# Fitting a nanobody to a DUF3221 domain

The target is a DUF3221 domain-containing protein from the Bacillus cereus group; DUF marks a domain of unknown function. The binder is a nanobody, numbered here sequentially along the chain shown. Every structure, and every effect on binding, is computed rather than measured.

Target sequence: AFANSNKISANNIPVHTIQNQEQEPFTGYVISVENNYLVVAATSTKDEALAYQHDWWDLVSQNKILRVPISDGENYTLGEKLNVFAAAWTKSLPPIAVMPTIEKVFQ

Starting nanobody: QVQLQESGGGLVQAGGSLRLSCAASGTVSSITMTGWYRQAPGKERELVAGIMSGGGTYYADSVKSRFTISRDNAKNTVYLQMNSLKPEDTAVYYCAASAGSGSGSLYWGQGTQVTVSS

This is the structural model for those sequences.
Amino acid sequence: AFANSNKISANNIPVHTIQNQEQEPFTGYVISVENNYLVVAATSTKDEALAYQHDWWDLVSQNKILRVPISDGENYTLGEKLNVFAAAWTKSLPPIAVMPTIEKVFQ
Amino acid sequence: QVQLQESGGGLVQAGGSLRLSCAASGTVSSITMTGWYRQAPGKERELVAGIMSGGGTYYADSVKSRFTISRDNAKNTVYLQMNSLKPEDTAVYYCAASAGSGSGSLYWGQGTQVTVSS
């Protein structure tokens, strides 16, 4: 479940740390591929996510947006469904995944 | 593949300092974040500090202001400067790297022991 994390801004600020136990992922659809980050929207459907592509700030207030660090050369397509696992989330708005691992969900 | 090698652990008196190093090799350009975790006997492994490829840093509350994470890109090495050490900092410290989509899991070093005597 996405809800109820203690989010902390990036840069020298503690984040909500989930212990080294099985964690539920942040599951959602890629709505932006920025330099070094994805924006992932936890909507019910791909079409709903893409409808927010250019105006997703309302989803941030609902805890439905996660920024995920990526490296150069990684290939992501708008609308791809991902499971994002992380040790923690920053308190920034939107939150950033800390130590992420990404699993593509094939549809 | 990413390989990580830690160094710099040891025995130190409370109030002392240590600097841990984590040298990365392999496909290092794929690394998006490097983190230091620690595990004390009987406790779960916890993330202590992290540094993103873009420069953002994270610190657990228990080490904030005492520990500093930094990176030397020329050497592909991440450092953890640990000051004002306390006995509760005693643990095996592990370096970990998040790299690439589809990796499924973090890459881990073998760990380095830090022991802080009172």
């Amino acid at each position: 479940a996405f809800a109820n994390s203690n989010k902390i801004s990036a840069n020298n600020i503690p984040v909500h740390t989930i212990q080294n136990q099985e964690q539920e992922p942040f599951t959602g659809y890629v709505i932006s591929v920025e330099n070094n980050y994805l924006v992932v929207a936890a909507t019910s459907t791909k079409d709903e996510a893409l409808a927010y592509q250019h105006d997703w700030w309302d989803l941030v207030s609902q805890n439905k947006i996660l920024r995920v660090p990526i490296s150069d050369g990684e290939n992501y397509t708008l609308g791809e469904k991902l499971n994002v696992f992380a040790a923690a989330w920053t308190k920034s708005l939107p939150p950033i995944a800390v130590m992420p691992t990404i699993e593509k969900v094939f549809q | 593949q990413v390989q990580l090698q830690e160094s710099g652990g040891g025995l130190v008196q409370a109030g002392g300092s240590l600097r841990l190093s984590c040298a990365a090799s392999g496909t290092v350009s794929s690394i998006t974040m490097t983190g230091w975790y620690r595990q004390a006997p009987g406790k779960e492994r916890e993330l202590v500090a992290g540094i993103m490829s873009g420069g953002g840093t994270y610190y657990a509350d228990s080490v904030k202001s005492r520990f500093t994470i930094s990176r030397d890109n020329a050497k592909n090495t991440v450092y953890l400067q640990m000051n004002s050490l306390k006995p509760e900092d005693t643990a095996v410290y592990y370096c970990a790297a998040s790299a690439g989509s589809g990796s499924g899991s973090l890459y881990w070093g073998q760990g380095t022991q830090v022991t802080v005597s009172s």

In the starting model, all three CDRs and part of the framework face the target. CDR1 lies along the target's Pro69, Ile70 and Ser71 through Thr32, while Met33 packs against Val98 and Met99. In CDR2, Met52 rests on the target's Ile96. CDR3 contributes Ser98, which packs on Met99 and Pro100 and whose side chain hydrogen-bonds to the backbone of Pro100. Further along CDR3, the backbones of Gly100 and Ser101 hydrogen-bond to Glu74, and Leu106 packs on Met99 and Thr101. The framework residues Tyr37 and Leu47 also touch Met99.

This is the first parent sequence. Each design below changes the current parent, and a change is carried forward only where the text says so.

## 1. Threonine 57 to valine, serine 98 to glutamine

Predicted affinity falls sharply, and the parent stays as it was. Thr57, in CDR2, has no steady contact to lose, whereas Ser98 in CDR3 packs on the target's Met99 and Pro100 and hydrogen-bonds to the backbone of Pro100. The model finds no reliable pose for the variant, so its new contacts are unknown. Glutamine may simply be too large for serine's place, but the pair cannot be separated.

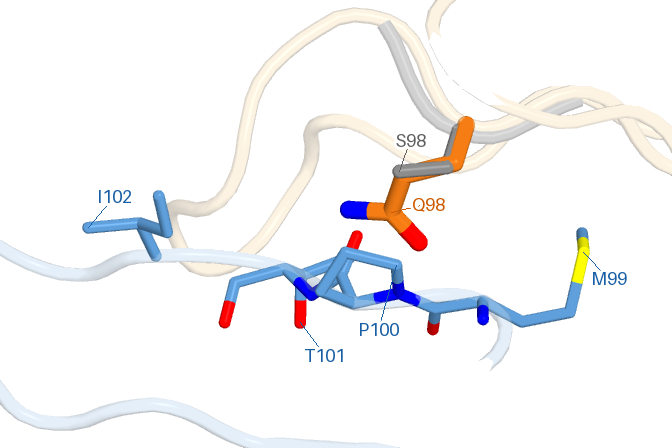
Serine 98 to glutamine, old side chain gray and new one orange, near the target's Met99 and Pro100 in blue, with the variant laid onto the earlier pose. Each close-up shows one of several predicted models, with close polar atoms joined by dashes; a bond that most other predictions lack is treated as absent in the text.

## 2. Valine 28 to threonine, methionine 33 to glutamine

With these two CDR1 changes, predicted affinity rises, and both join the parent sequence. Position 28 has no steady contact before or after. Gln33 keeps the packing on the target's Val98 and Met99 and adds side-chain hydrogen bonds to the backbones of Ala97 and Met99, a plausible benefit of its polar amide. The binder also shifts: Thr57 now pairs backbone to backbone with Ile13, while Leu47 leaves Met99 and Ser98 leaves its packing on Pro100.

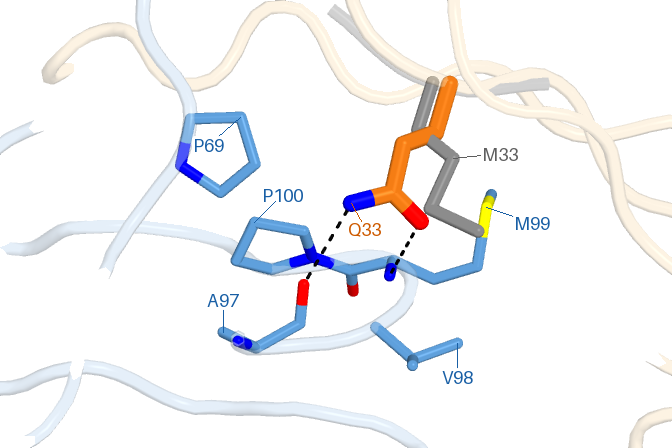
Methionine 33 to glutamine, beside the target's Ala97, Val98 and Met99.

## 3. Threonine 57 to leucine

This single CDR2 change sends predicted affinity down sharply; the parent keeps threonine. In the shifted pose, Thr57 pairs through its backbone with the target's Asn11 and Ile13, and its side chain hydrogen-bonds to the backbone of Asn11. Leucine cannot make that side-chain bond and is bulkier, which probably counts against it. No trustworthy pose emerges to show what replaces it.

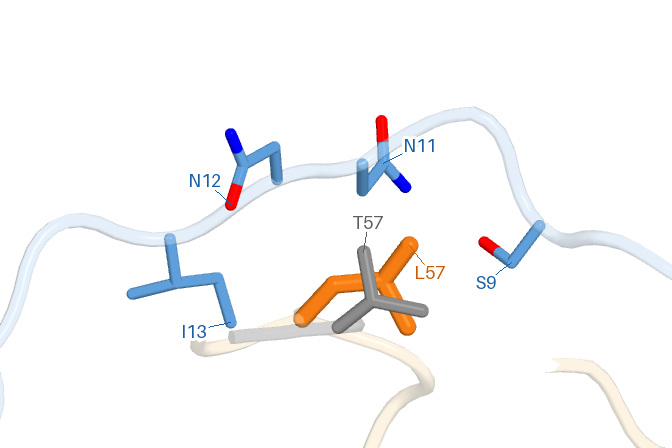
Threonine 57 to leucine, near the target's Asn11 and Ile13, with the variant laid onto the earlier pose.

## 4. Serine 30 to arginine, alanine 99 to valine

Predicted affinity rises again, and both changes are carried forward. Ser30 in CDR1 and Ala99 in CDR3 made only glancing contact with the target. Arg30 now forms a salt bridge with Glu74, a natural match of opposite charges, and the backbone of Val99 hydrogen-bonds to Ser71. Nearby, Thr28 gains a side-chain hydrogen bond to the backbone of Ala1, and Ser29 pairs by backbone with Ala1 and Ala3. How much each change contributes is unresolved.

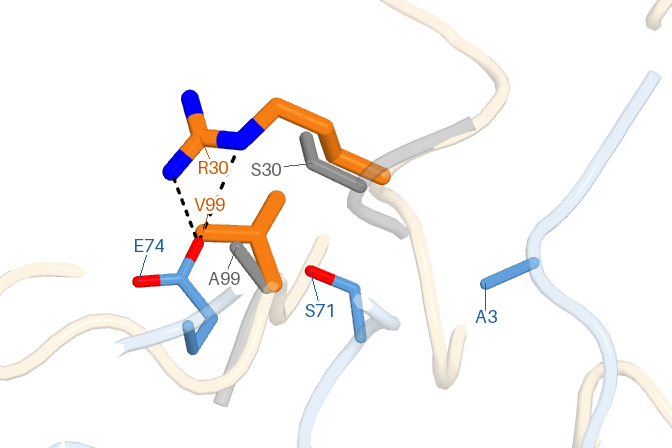
Serine 30 to arginine and alanine 99 to valine, near the target's Ser71 and Glu74.

## 5. Threonine 32 to valine, tyrosine 59 to phenylalanine

Both changes remove a hydroxyl, one in CDR1 and one in CDR2, and predicted affinity falls. The parent is unchanged. Val32 still packs on the target's Pro69, Ile70 and Ser71, and Phe59 still packs on Asn12. What disappears is the hydrogen bonding of Thr28 and Ser29 to Ala1 and Ala3. Losing polarity at position 32 may disturb this neighboring stretch, though the paired change leaves that open.

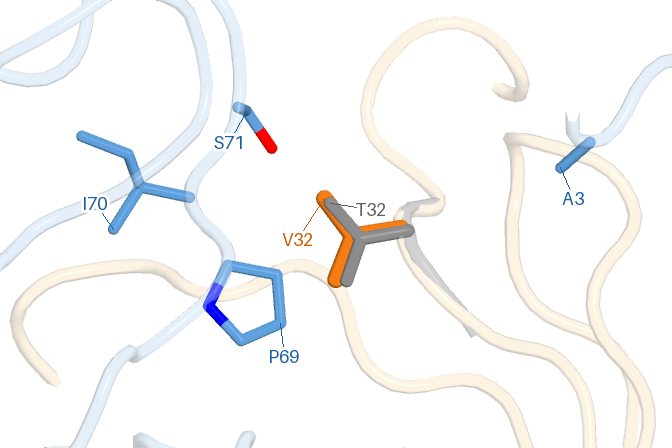
Threonine 32 to valine, near the target's Pro69, Ile70 and Ser71.

## 6. Serine 29 to threonine, glycine 56 to proline

A large drop in predicted affinity follows, so neither change is kept. Ser29 in CDR1 had paired by backbone with the target's Ala1 and Ala3; Thr29 has no steady contact. Gly56 in CDR2 had paired with Ile8, but Pro56 only packs on Ile13. The pose shifts, losing the Arg30 salt bridge to Glu74 and the packing of Ile31 on Phe2, even as Met52 gains Ile96. Proline's rigid ring is a likely strain on the loop, but blame cannot be assigned.

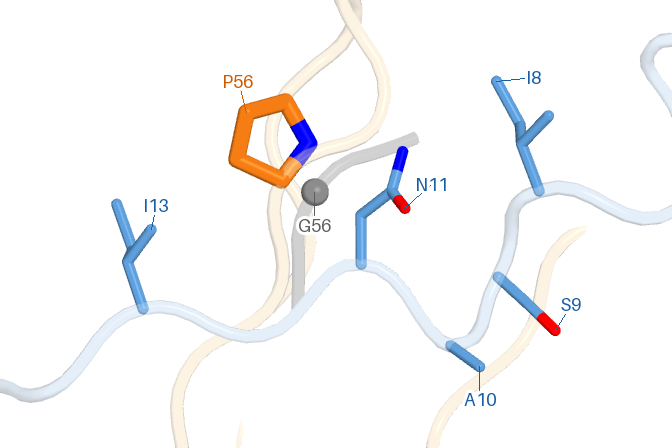
Glycine 56 to proline, near the target's Ile8 and Ile13.

## 7. Glycine 54 to phenylalanine, tyrosine 58 to lysine

Predicted affinity is far lower here, and the parent stands. Both positions are in CDR2. Gly54 only grazes the target's Ser5, Ile8 and Ser9, while Tyr58 packs on Val15 and Val98. Swapping an aromatic ring for a charged chain beside two valines is a poor chemical match, and phenylalanine is a large addition where glycine sat. Either could explain the failure to find a dependable pose.

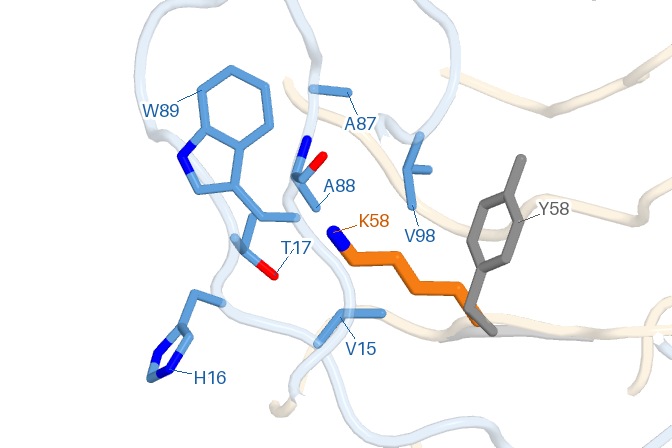
Tyrosine 58 to lysine, near the target's Val15 and Val98, with the variant laid onto the earlier pose.

## 8. Serine 29 to arginine

Here one CDR1 change alone brings a steep fall in predicted affinity, and serine stays. The backbone pairing of Ser29 with the target's Ala1 and Ala3 is gone, and Arg29 merely brushes Ser71. As the pose shifts, Thr28 loses Ala1, and Ile31 loses both Phe2 and Ala3. Arginine's bulk probably prevents the close approach that serine allows.

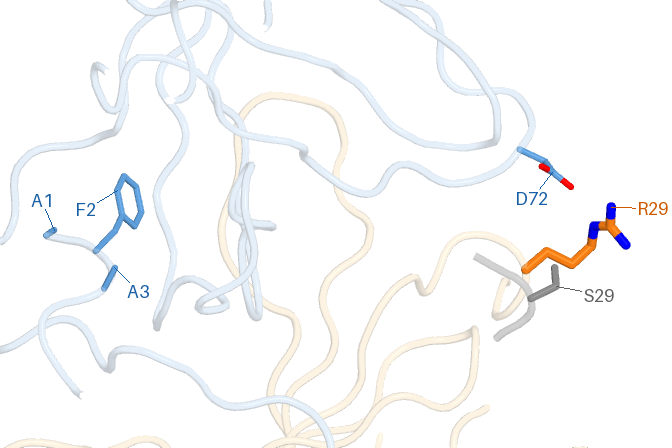
Serine 29 to arginine, near the target's Ala1, Phe2 and Ala3.

## 9. Threonine 28 to isoleucine, leucine 106 to valine

Predicted affinity drops by a wide margin; both parent residues remain. Thr28, in CDR1, hydrogen-bonds through its side chain to the backbone of the target's Ala1, which isoleucine cannot do. Leu106, in CDR3, packs on Met99 and Thr101, and valine offers a smaller surface. Either loss might matter, but the new pose is too uncertain to read.

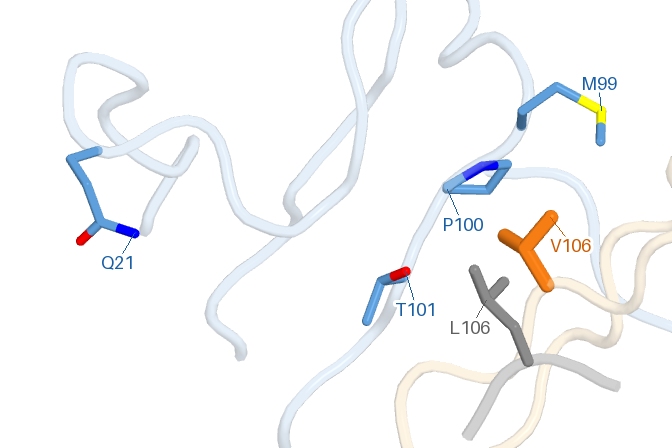
Leucine 106 to valine, near the target's Met99 and Thr101.

## 10. Methionine 52 to phenylalanine

From this lone CDR2 change, predicted affinity rises, and Phe52 enters the parent sequence. Met52 had packed on the target's Ile8 and Ile13. Phe52 keeps both and also reaches Pro69 and Ile96. A broad aromatic ring suits this largely nonpolar patch, which likely accounts for the gain.

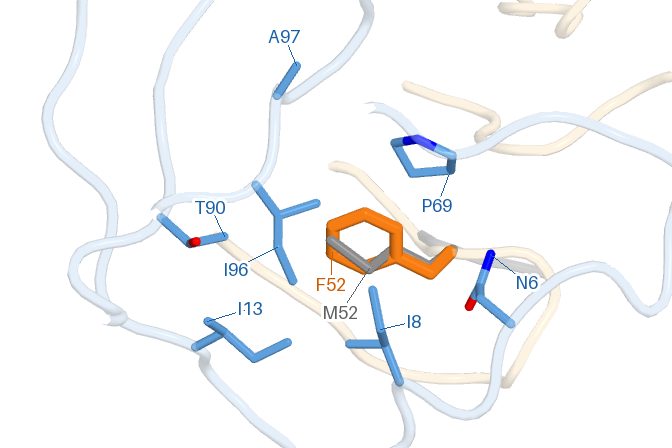
Methionine 52 to phenylalanine, among the target's Ile8, Ile13, Pro69 and Ile96.

## 11. Phenylalanine 52 to tyrosine, serine 101 to phenylalanine

The result is a severe loss of predicted affinity, and the parent is retained. Phe52 sits on the target's Ile8, Ile13, Pro69 and Ile96; tyrosine would bring a hydroxyl into that nonpolar setting. In CDR3, the backbone of Ser101 hydrogen-bonds to Tyr76, and phenylalanine is much larger. With no settled pose, the two effects cannot be told apart.

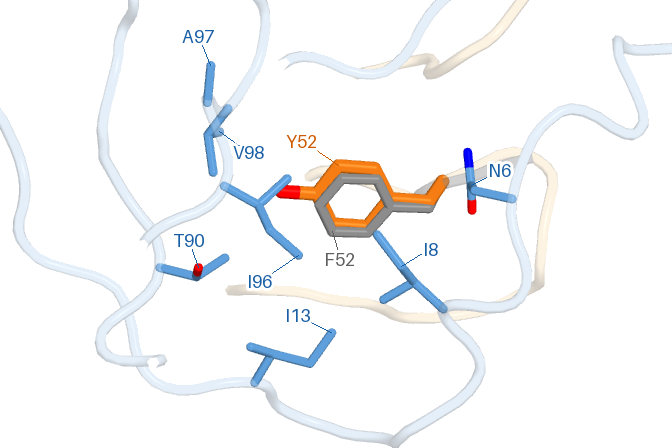
Phenylalanine 52 to tyrosine, near the target's Ile8, Ile13 and Ile96, with the variant laid onto the earlier pose.

## 12. Threonine 32 to serine

Predicted affinity falls with this small CDR1 change, so threonine remains. Ser32 still packs on the target's Pro69 and Ile70 but no longer on Ser71, consistent with its smaller side chain. The backbone of Arg30 gains a hydrogen bond to Ser71, yet Thr28 and Ser29 lose theirs to Ala1 and Ala3.

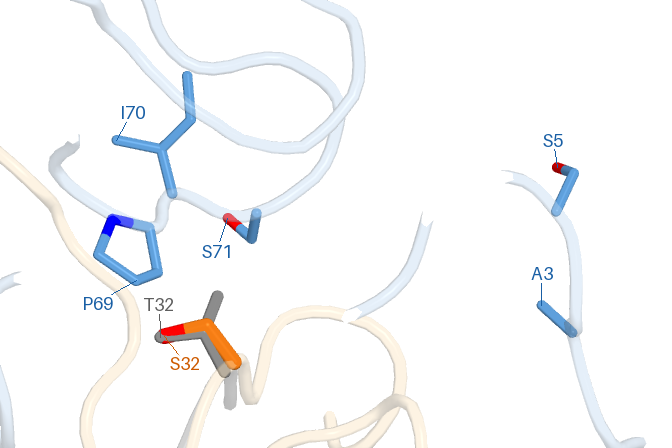
Threonine 32 to serine, near the target's Pro69, Ile70 and Ser71.

## 13. Isoleucine 31 to lysine, serine 105 to lysine

Two added positive charges come with a sharp decline in predicted affinity, and neither is adopted. Ile31, in CDR1, packs on the target's Phe2 and pairs by backbone with Ala3; Lys31 holds no steady contact. Position 105, in CDR3, only skims Thr101 before and after. Thr28 and Ser29 also release Ala1 and Ala3. A charged chain is a poor substitute for isoleucine against Phe2, which may be the main problem.

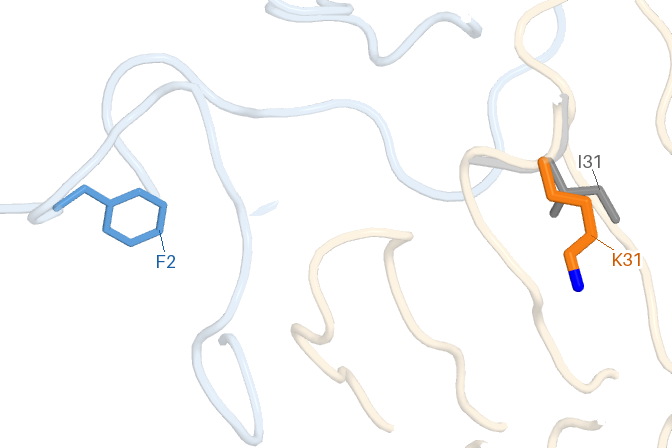
Isoleucine 31 to lysine, near the target's Phe2.

## 14. Threonine 32 to isoleucine, serine 98 to proline

Again predicted affinity falls steeply, leaving the parent intact. Ile32 keeps the target's Pro69 and Ile70 but loses Ser71. Pro98 packs on Met99 and Pro100, yet gives up the side-chain hydrogen bond to the backbone of Pro100, as its nonpolar ring must. Phe52 gains Thr90, while Thr28 and Ser29 lose their bonds to Ala1 and Ala3. The two changes remain entangled.

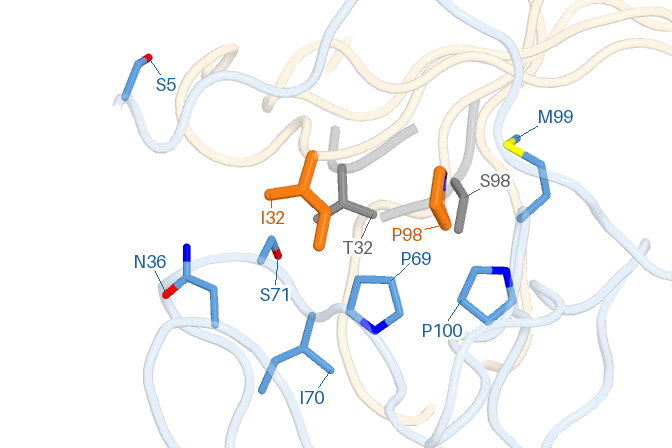
Threonine 32 to isoleucine and serine 98 to proline, near the target's Pro69, Ile70, Met99 and Pro100.

## 15. Threonine 28 to isoleucine, glutamine 33 to methionine

These CDR1 changes cost a great deal of predicted affinity, and the parent keeps Thr28 and Gln33. Ile28 has no steady contact. Met33 still packs on the target's Val98 and Met99 but loses the hydrogen bonds to the backbones of Ala97 and Met99. The pose shifts: Leu47 gains Met99 and Tyr58 gains Ala88, while Ser29 loses Ala1 and Ala3, and Ile31 loses Phe2. Replacing two polar side chains with nonpolar ones probably removes useful hydrogen bonding.

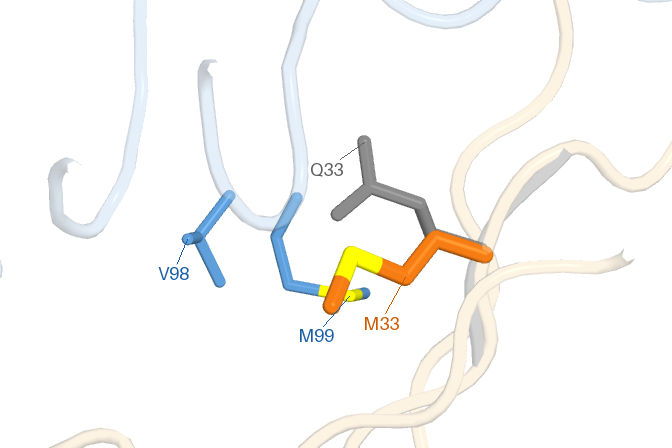
Glutamine 33 to methionine, near the target's Val98 and Met99, with the old binder laid onto the new pose.

## 16. Threonine 32 to leucine

Predicted affinity falls, and threonine is retained. Leu32 packs on the same three target residues, Pro69, Ile70 and Ser71. The only listed loss is the packing of Phe52 on Ile96. Leucine's extra size may crowd the site, but the contacts at position 32 do not themselves explain the drop.

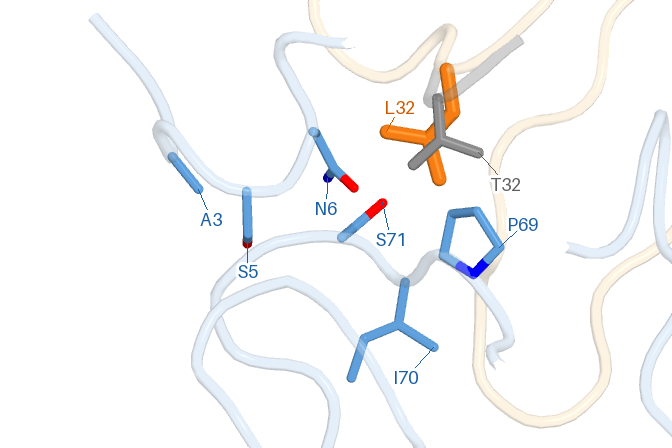
Threonine 32 to leucine, near the target's Pro69, Ile70 and Ser71.

## 17. Isoleucine 31 to threonine, threonine 57 to valine

The outcome is a fall in predicted affinity, with the parent unchanged. Thr31 loses both the packing on the target's Phe2 and the backbone pairing with Ala3, perhaps because it is smaller and more polar. Val57 keeps backbone pairing with Asn11 and Ile13 and packs on Asn12, but its side chain cannot replace threonine's hydrogen bond to the backbone of Asn12. Phe52 gains Thr90 and the backbone of Val99 gains Ser71, while Thr28 and Ser29 lose Ala1 and Ala3.

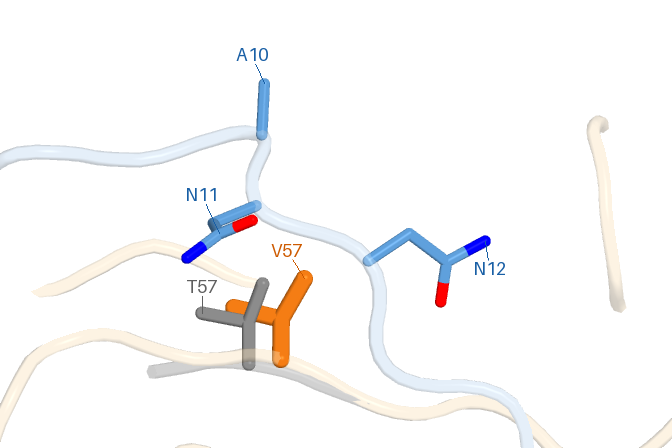
Threonine 57 to valine, near the target's Asn11 and Asn12.

## 18. Alanine 96 to proline

Predicted affinity plunges with this single CDR3 change, and alanine stays. Ala96 only grazes the target's Met99, so lost contact is a weak explanation. Proline's rigidity may instead upset the shape of CDR3, but without a credible pose this remains a guess.

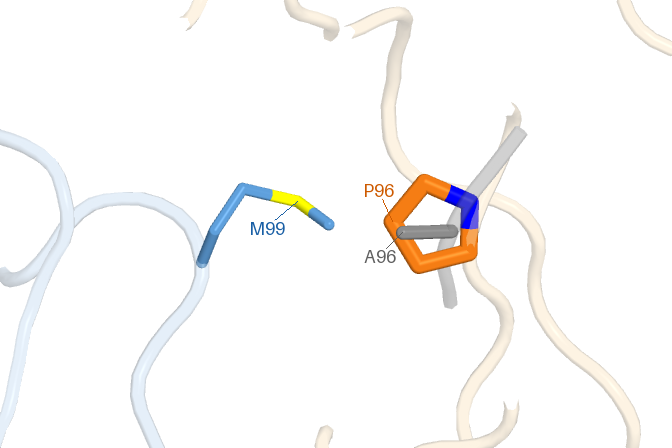
Alanine 96 to proline, near the target's Met99, with the variant laid onto the earlier pose.

## The final sequence

The best design is the parent that first gained Phe52. It carries Thr28, Arg30, Gln33, Phe52 and Val99, and its predicted affinity is far above that of the starting nanobody.

Final nanobody: QVQLQESGGGLVQAGGSLRLSCAASGTTSRITQTGWYRQAPGKERELVAGIFSGGGTYYADSVKSRFTISRDNAKNTVYLQMNSLKPEDTAVYYCAASVGSGSGSLYWGQGTQVTVSS

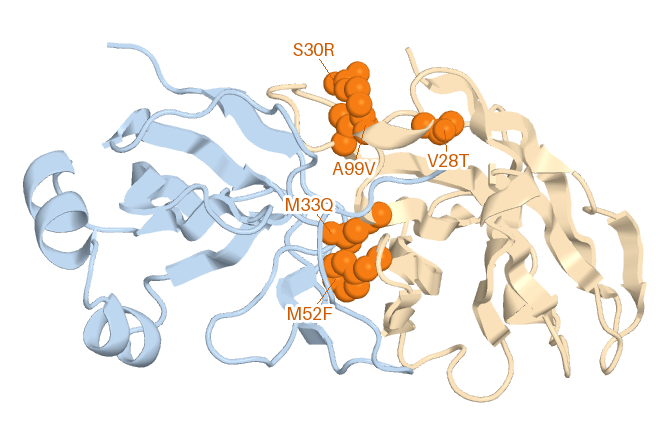
The whole final complex, with the target pale blue, the binder pale orange, and the side chains that differ from the start as orange spheres.

## What this target wants from a binder

The predictions favor a CDR1 that stays close to the target's first residues. Serine at 29 looks important, since arginine alone is costly there. Threonine at 28 and isoleucine at 31 are also favored, for a hydrogen bond to Ala1 and packing on Phe2, though their replacements were always tested in pairs. At position 32, threonine does better than serine or leucine alone, and designs with valine or isoleucine fell too. Its modest size and mixed character seem to suit Pro69, Ile70 and Ser71.

Glutamine at 33 is favored for combining packing on Val98 and Met99 with hydrogen bonds to the target's backbone, although position 28 changed alongside it each time. In CDR2, the nonpolar patch around Ile8, Ile13, Pro69 and Ile96 wants a broad, nonpolar aromatic at 52; phenylalanine earns that place on its own. Threonine suits 57, where leucine alone is harmful.

Arginine at 30 and valine at 99 arrived together, so their separate value is unknown. The arginine's salt bridge to Glu74 is also absent from the final model's contacts, so it is best treated as a possible aid rather than an anchor.

In CDR3, small serine at 98 is the safer choice, and proline at 96 is best avoided. The predictions also advise against proline at 56, a large side chain at 54 or 101, and lysine at 31 or 58, with the caution that each of these was tried only beside another change.